Designing an antibody Fv against Cas2

The target is the CRISPR-associated endoribonuclease Cas2 from Aquificota.

Target sequence: MKYVVAYDISETPVRVKVSRLLSRYGFRIQLSVFYLPDISEAEVDALYRNIKKLVNPRTDRVFFYPIQQVDIFEGYPFESPEVLLL

Starting Fv, numbered sequentially along each chain: VH: EVQLQESGPGLVKPGGSLSLSCAASGFTISGALMSWVRQTPERGLEWVAYIFVDPNFRYAPSTVKGRFTVSRDNAKNTLYLQMNSLTSEDTAVYYCAANQLKGGQRSGYWGQGTLVTVSS VL: DIQMTQSPASLSASVGDRVTITCRASENIEFTVAWYQQKPGKSPKLLVYNADDLAEGVPSRFSGSGSGTDFSLTISSLQPEDFATYYCQHEIGFPLTFGSGTKLEIK

Predicted structure:
């Protein structure tokens, strides 16, 4: 299964812990966006539960998007911090 | 046994072109992030191409952008690098590399490298 | 681009010594440091990723540490087979960049 996970987490220590969990199953494609190219349903569920324990639902947002593929995007300044599309 | 095998060494005149290939065995590249890294004694290691598991999602740094194009053929389990408008500064050993995530653990694989010489 | 500043450029040490190599990033890269060992005539070999995670098959005498901008690789008891050049690399974003290397020579 393929997922994109995007987050907006207020506290730096929590944000780092979440990014470290995501890095076990995926690749960072933008500063707060990970692509999980090959993850099982059980692994996604475990990852979701572990992240949910860390975040503050009043200030933080974490979205799991099931996807089919990632397409090239161009249309604005080249200096993306995580991803540069040709 | 995991193995990455780059195409054999190449000699090209300045302004010329060369295509490198990297055949993988012992794993499938379809789930791996693939890259090309070059090395010289003077400049050390330089990352020159990066392609995600989705072949449309790729990157090249400004030093080679517009001249180098990375591609992958998952059916042939092979990574490619097209190098155009070569200069003597492109002379280096070129490595094929893979990053695979499996069961929450990263594996990194490197080929043995292939020498590209750009000389008159 | 994020610059990775490695020090020292070269180092001589004896078998059994504790050796520490450092790497500084020009910007905050969280934990996204990898360390590589390269022996003469060979391709690089991954030692450490995510700052402190040992790669499979890497001896326990190797350890990584650090976060933010300052990182280190430590060899707790130097062995003759540890003669190599060591490189750090960040993975926070593109372009991915390497340090200039630390050549470790054994007396």
């Amino acid at each position: 299964m393929k997922y994109v996970v995007a987050y907006d987490i207020s506290e730096t220590p929590v944000r780092v812990k979440v990014s470290r969990l995501l890095s076990r199953y995926g690749f960072r494609i933008q500063l707060s966006v990970f692509y999980l190219p090959d993850i099982s349903e059980a692994e996604v569920d475990a990852l979701y539960r572990n992240i949910k324990k860390l975040v503050n639902p009043r200030t933080d947002r974490v979205f799991f998007y099931p996807i089919q593929q990632v397409d090239i995007f161009e249309g604005y300044p080249f200096e993306s911090p995580e991803v540069l599309l040709l | 046994e995991v193995q990455l095998q780059e195409s054999g060494p190449g000699l090209v005149k300045p302004g010329g072109s060369l295509s490198l290939s990297c055949a993988a065995s012992g794993f499938t590249i379809s789930g791996a992030l693939m890259s090309w890294v070059r090395q010289t004694p003077e400049r050390g290691l330089e990352w020159v191409a990066y392609i995600f598991v989705d072949p449309n999602f790729r990157y090249a740094p400004s030093t080679v952008k517009g001249r180098f194009t990375v591609s992958r053929d998952n059916a042939k389990n092979t990574l490619y690098l097209q190098m155009n408008s070569l200069t003597s500064e492109d002379t280096a050993v070129y490595y094929c590399a893979a990053n695979q995530l499996k069961g929450g653990q990263r594996s990194g694989y490197w080929g043995q490298g292939t020498l590209v010489t750009v000389s008159s | 681009d994020i610059q990775m500043t490695q020090s020292p450029a070269s180092l001589s040490a004896s078998v059994g010594d504790r050796v520490t190599i450092t790497c500084r990033a020009s910007e905050n890269i969280e934990f996204t440091v990898a360390w590589y060992q390269q022996k003469p005539g060979k391709s690089p070999k991954l030692l450490v990723y995510n700052a402190d995670d040992l790669a499979e098959g890497v001896p326990s005498r190797f350890s990584g540490s650090g976060s933010g901008t300052d990182f280190s690789l430590t060899i707790s008891s130097l062995q003759p087979e540890d003669f190599a050049t060591y490189y750090c690399q960040h993975e926070i974003g593109f372009p991915l960049t390497f340090g200039s290397g630390t050549k470790l020579e054994i007396k």

All structures and binding changes here come from a model's prediction of each variant's interface, and none is measured.

Problem: The starting design is the first template. What does heavy-chain V53K, in CDR-H2, do to it?

Solution: Predicted affinity decreases sharply. The valine rests against P37 in a target loop, but with lysine the model cannot place the binder reliably. The target's K2 is nearby, so repulsion between positive charges is a plausible cause. We keep the template.

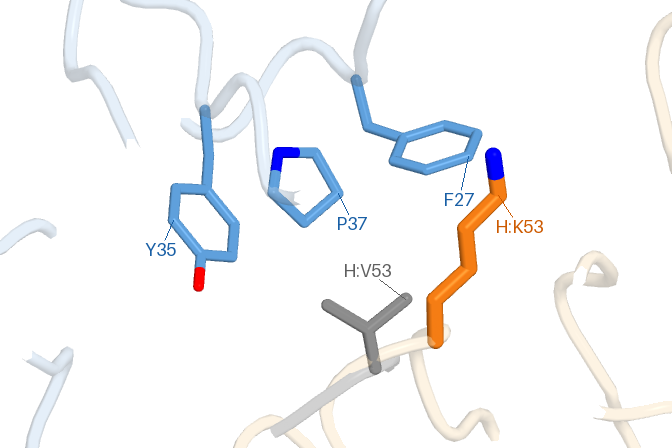
Heavy-chain V53K near target F27, Y35 and P37, with the old side chain gray, the new one orange and target residues blue. These views use one predicted model apiece and draw its polar contacts as dashes; the description keeps to bonds found in a majority of the models.

Problem: What about heavy-chain F52Y, one position earlier?

Solution: The prediction is about level, and the edit is dropped. Both rings lie against I29 on a target strand, so the hydroxyl seems tolerated without adding much. Elsewhere, light-chain N50 gains a hydrogen bond to target S23, while heavy-chain D54 stops packing against target Y35.

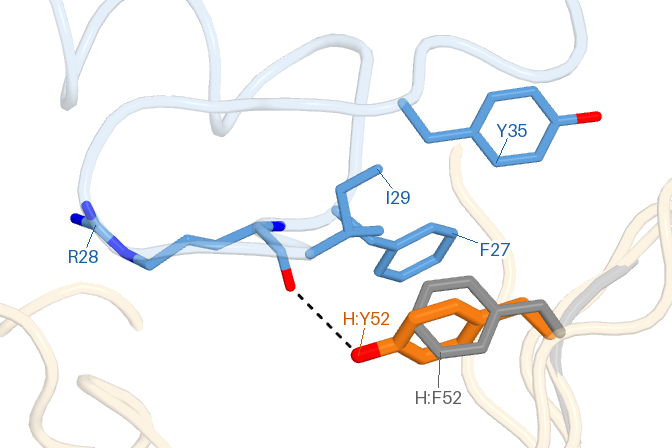
Heavy-chain F52Y with target F27, R28, I29 and Y35.

Problem: How does heavy-chain L101Q fare in CDR-H3?

Solution: The modelled interface is about as good as before. Leucine covers target Y25, G26 and F27, and glutamine keeps the aromatic pair but loses G26. New contacts may compensate, including salt bridges from heavy-chain K102 to target D38 and from light-chain D53 to target R24. Leucine stays.

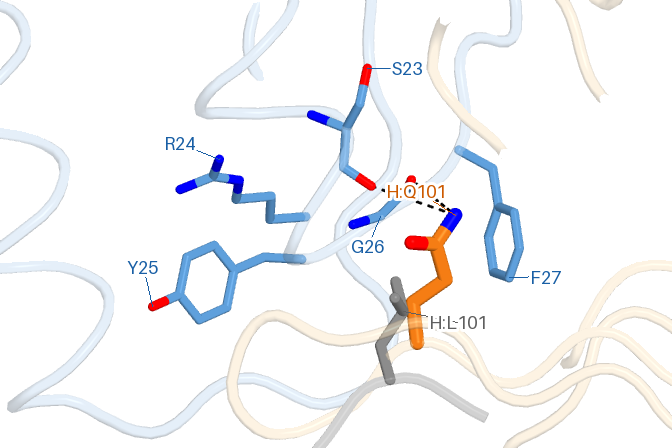
Heavy-chain L101Q beside target Y25, G26 and F27.

Problem: Suppose we combine heavy-chain L101S with light-chain E30Y+D52S, in CDR-L1 and CDR-L2. What follows?

Solution: This variant comes out behind in the prediction, with no dependable binding geometry, and is discarded. In the template, light-chain E30 touches target V16, hydrogen-bonds to S19 and forms a salt bridge with R28, while light-chain D52 pairs with target R20. The step removes both charges and shrinks the leucine, so any of these edits could be responsible.

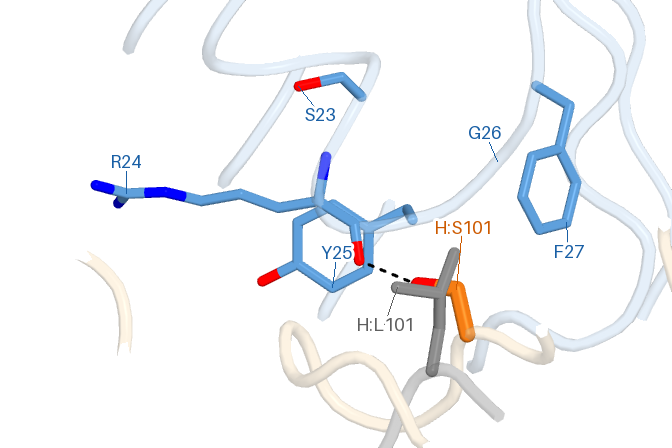
Heavy-chain L101S, one edit of this step, with target Y25, G26 and F27.

Problem: Does heavy-chain Y59W, in CDR-H2, change anything?

Solution: Predicted affinity hardly moves, so tyrosine remains. It only grazes target L84, and tryptophan merely brushes the stretch from E74 to P77. The position appears too peripheral for a larger ring to matter.

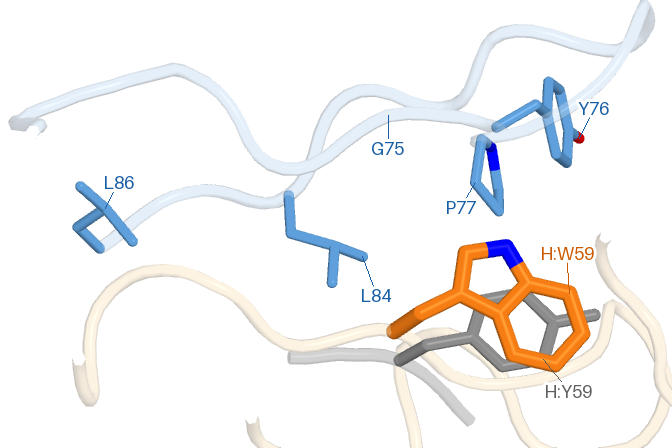
Heavy-chain Y59W with target G75, Y76, P77, L84 and L86.

Problem: What happens with heavy-chain N56S+F57L together with light-chain I92Y in CDR-L3?

Solution: The variant roughly ties with the template in the prediction. Serine turns asparagine's glancing contact into hydrogen bonds with target D71 and the V70 backbone. Heavy-chain F57 reaches target I29, V70, V83 and L85, whereas leucine meets Y35 and V70. Light-chain Y92 lies against target R28 and L31, as isoleucine does. Gains and losses may cancel, and nothing is carried forward.

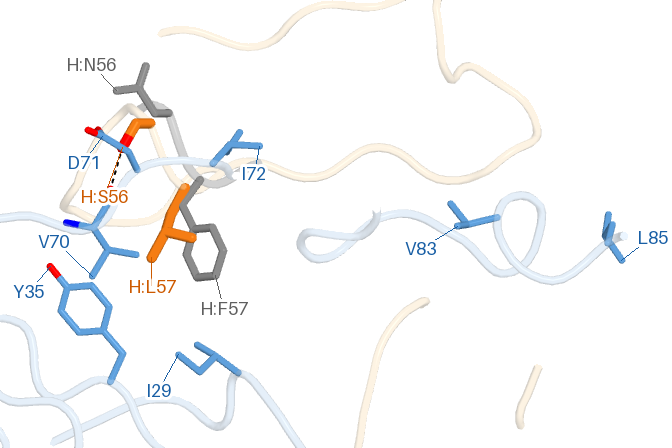
Heavy-chain N56S+F57L with target I29, Y35, V70, D71, V83 and L85.

Problem: Where does heavy-chain L101M leave us?

Solution: It is expected to be a weaker binder, and leucine is retained. The fit against target Y25, G26 and F27 gives way to an uncertain placement of the binder. Since polar glutamine is tolerated here, hydrophobicity alone cannot be what this site requires.

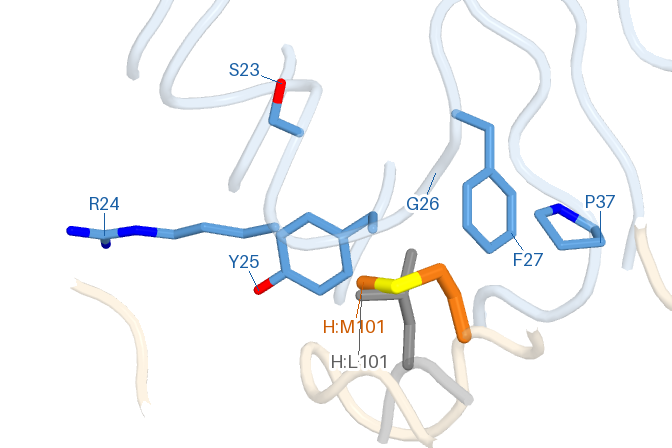
Heavy-chain L101M with target Y25, G26, F27 and P37.

Problem: And heavy-chain L101F?

Solution: The modelled interface deteriorates, and the template stands. A ring might in principle stack with target Y25 or F27, yet the model finds no trustworthy arrangement. Shape may matter, but the contacts do not explain why glutamine is accepted when methionine and phenylalanine are not.

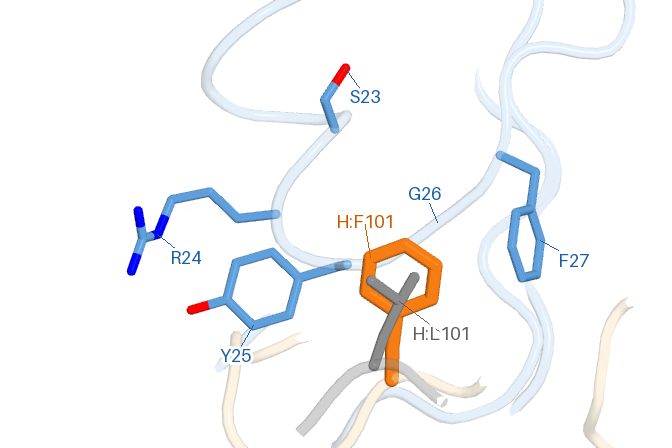
Heavy-chain L101F near target Y25, G26 and F27.

Problem: What if heavy-chain F57L+L101F is joined by light-chain F94D, in CDR-L3?

Solution: The combination is predicted to diminish binding and is set aside. The complex is too uncertain for new contacts to be read. Light-chain F94 normally touches target V83, a poor partner for a charge, but heavy-chain L101F is already unfavorable alone and could account for the result.

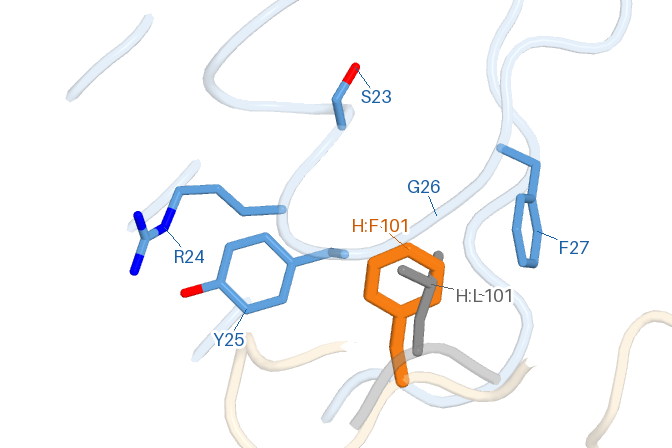
Heavy-chain L101F, one edit of this step, with target Y25, G26 and F27.

Problem: How does the model respond to heavy-chain N99L in CDR-H3?

Solution: Expected binding stays much the same. Leucine settles against target F27, which asparagine only skims, but light-chain E30 loses its contacts with target V16 and S19. One change may offset the other, and we keep asparagine.

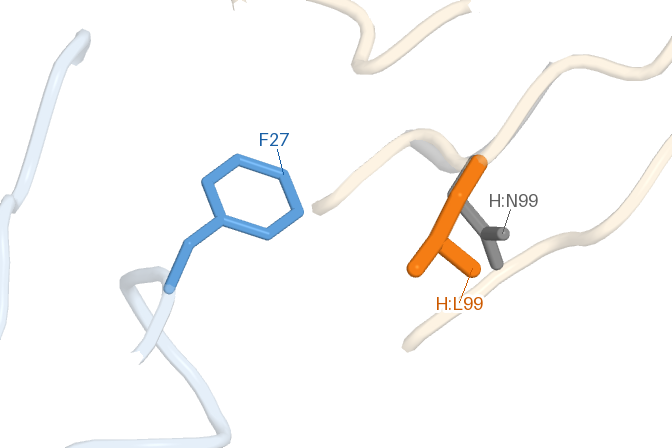
Heavy-chain N99L beside target F27.

Problem: What does heavy-chain V53D do?

Solution: Predicted affinity increases, and this variant becomes the template. In place of valine's contact with target P37, aspartate forms a salt bridge with K2 and both hydrogen-bonds to and lies against Y35. Heavy-chain F52 also gains contact with Y35 as heavy-chain D54 stops packing there, and light-chain N50 hydrogen-bonds to target S23. Taken with the lysine result, this suggests that the site prefers negative charge.

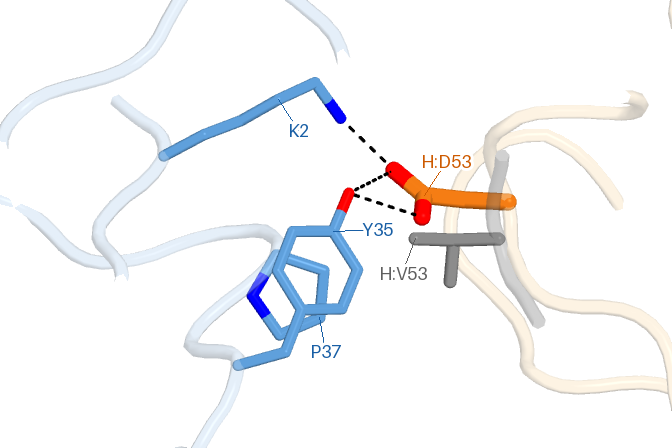
Heavy-chain V53D with target K2, Y35 and P37.

Problem: On the new template, what comes of heavy-chain L33F+F57V+G104F, spanning all the heavy-chain CDRs?

Solution: The variant falls far behind in the prediction and is rejected. Heavy-chain F33 adds target Y35 to leucine's contact with F27, and heavy-chain F104 leans on target R24 and Y25, which glycine scarcely reaches. However, heavy-chain F57 sits against target I29, Y35, V70 and I72 in this template, and valine holds none of them steadily. Heavy-chain F52 also loses target F27, and heavy-chain D54 its hydrogen bond to the V70 backbone. Uncovering that hydrophobic patch is a likely cost, though no edit is isolated.

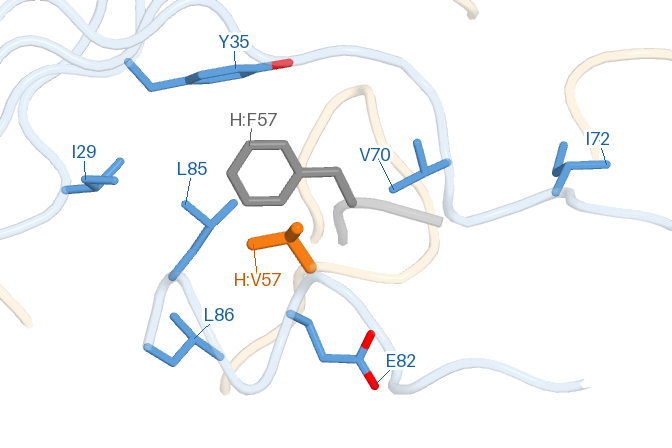
Heavy-chain F57V with target I29, Y35, V70 and I72.

Problem: Does light-chain D53E, in CDR-L2, make a difference?

Solution: The modelled interface is essentially unchanged, and aspartate stays. Either acid forms a salt bridge with R20 on the target helix, probably because the flexible arginine can accommodate the extra length.

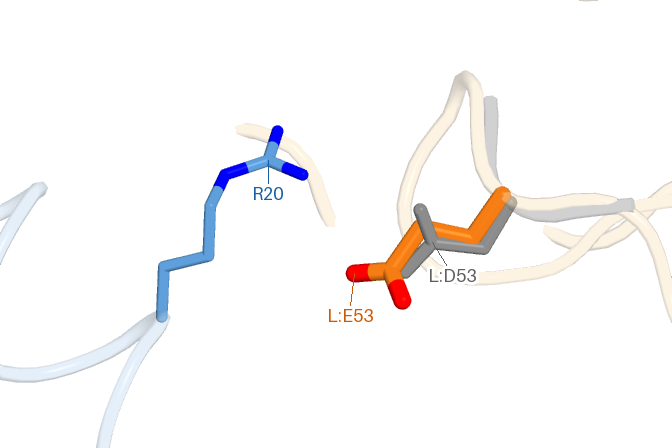
Light-chain D53E with target R20.

Problem: What about light-chain F31E in CDR-L1?

Solution: Predicted affinity holds about steady. The ring lies along target V16, S19, R20 and S23, while glutamate keeps V16 and hydrogen-bonds to S19. Neighboring light-chain E30 gives up those same residues and gains a salt bridge with target R15. Polar contacts seem able to replace the ring's packing, but the edit is not adopted.

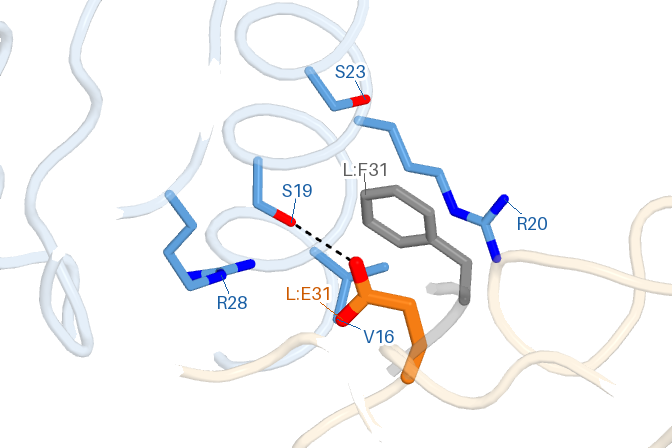
Light-chain F31E with target V16, S19, R20, S23 and R28.

Problem: How does heavy-chain G31T+G108D, in CDR-H1 and CDR-H3, fare alongside light-chain I92Y?

Solution: The set is predicted to boost binding greatly, and all its edits enter the template. Threonine reaches target D38, where glycine has no stable contact, and heavy-chain N99 now rests on target F27. Heavy-chain position 108 makes no lasting target contact before or after, and light-chain Y92 keeps isoleucine's partners, target R28 and L31. Replacing glycines may steady the loops, and tyrosine offers arginine a broad ring face. Still, I92Y also appears in an earlier neutral combination, and no edit can be credited alone.

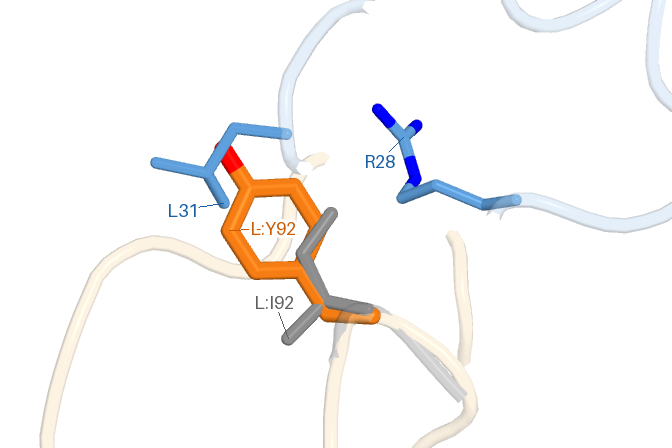
Light-chain I92Y with target R28 and L31.

Problem: What is the effect of heavy-chain D53E+N99S+G104T?

Solution: This is expected to be a much weaker binder, so the template is kept. Glutamate preserves aspartate's interactions with target K2 and Y35, and threonine gains contact with target R24 and Y25. Serine, however, loses target F27, and heavy-chain T31 loses target D38. These losses may contribute, as may a loop that needs glycine at 104, but the edits cannot be separated.

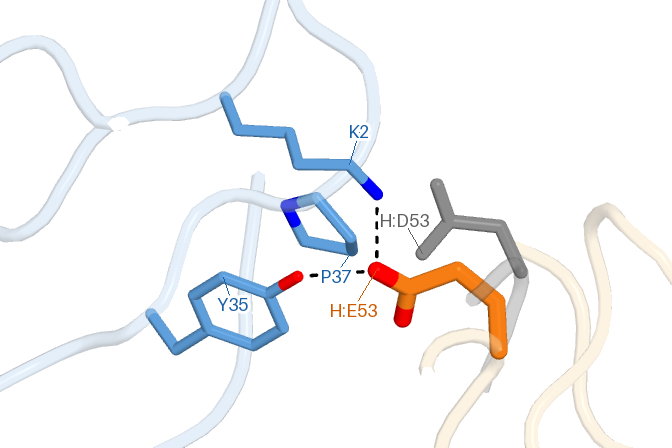
Heavy-chain D53E with target K2, Y35 and P37.

The best design overall carries heavy-chain G31T+V53D+G108D and light-chain I92Y. It comes out far ahead of the start in the prediction, with a moderately confident interface.

Final sequence: VH: EVQLQESGPGLVKPGGSLSLSCAASGFTISTALMSWVRQTPERGLEWVAYIFDDPNFRYAPSTVKGRFTVSRDNAKNTLYLQMNSLTSEDTAVYYCAANQLKGGQRSDYWGQGTLVTVSS VL: DIQMTQSPASLSASVGDRVTITCRASENIEFTVAWYQQKPGKSPKLLVYNADDLAEGVPSRFSGSGSGTDFSLTISSLQPEDFATYYCQHEYGFPLTFGSGTKLEIK

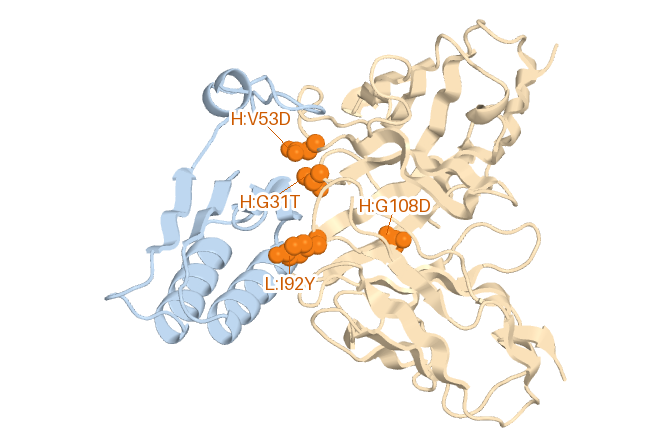
The final complex, with the target pale blue, the binder pale orange and side chains that differ from the start as orange spheres.

What does this target want? The predictions favor acids facing its basic residues. The clearest case is aspartate at heavy-chain 53, facing target K2 and Y35, where lysine should be avoided. Light-chain E30 meets target R28, and light-chain D52 and D53 meet R20, with glutamate serving equally at light-chain 53.

They also favor hydrophobic cover for target F27, I29, Y35, V70 and I72, supplied by heavy-chain L33, F52, F57 and L101. Position 52 tolerates tyrosine, and 101 tolerates glutamine but does worse with methionine or phenylalanine. Heavy-chain T31 and D108 and light-chain Y92 are favored as a set. Valine at heavy-chain 57, serine at 99 and replacements for G104 warrant caution, although they appear only in unfavorable combinations.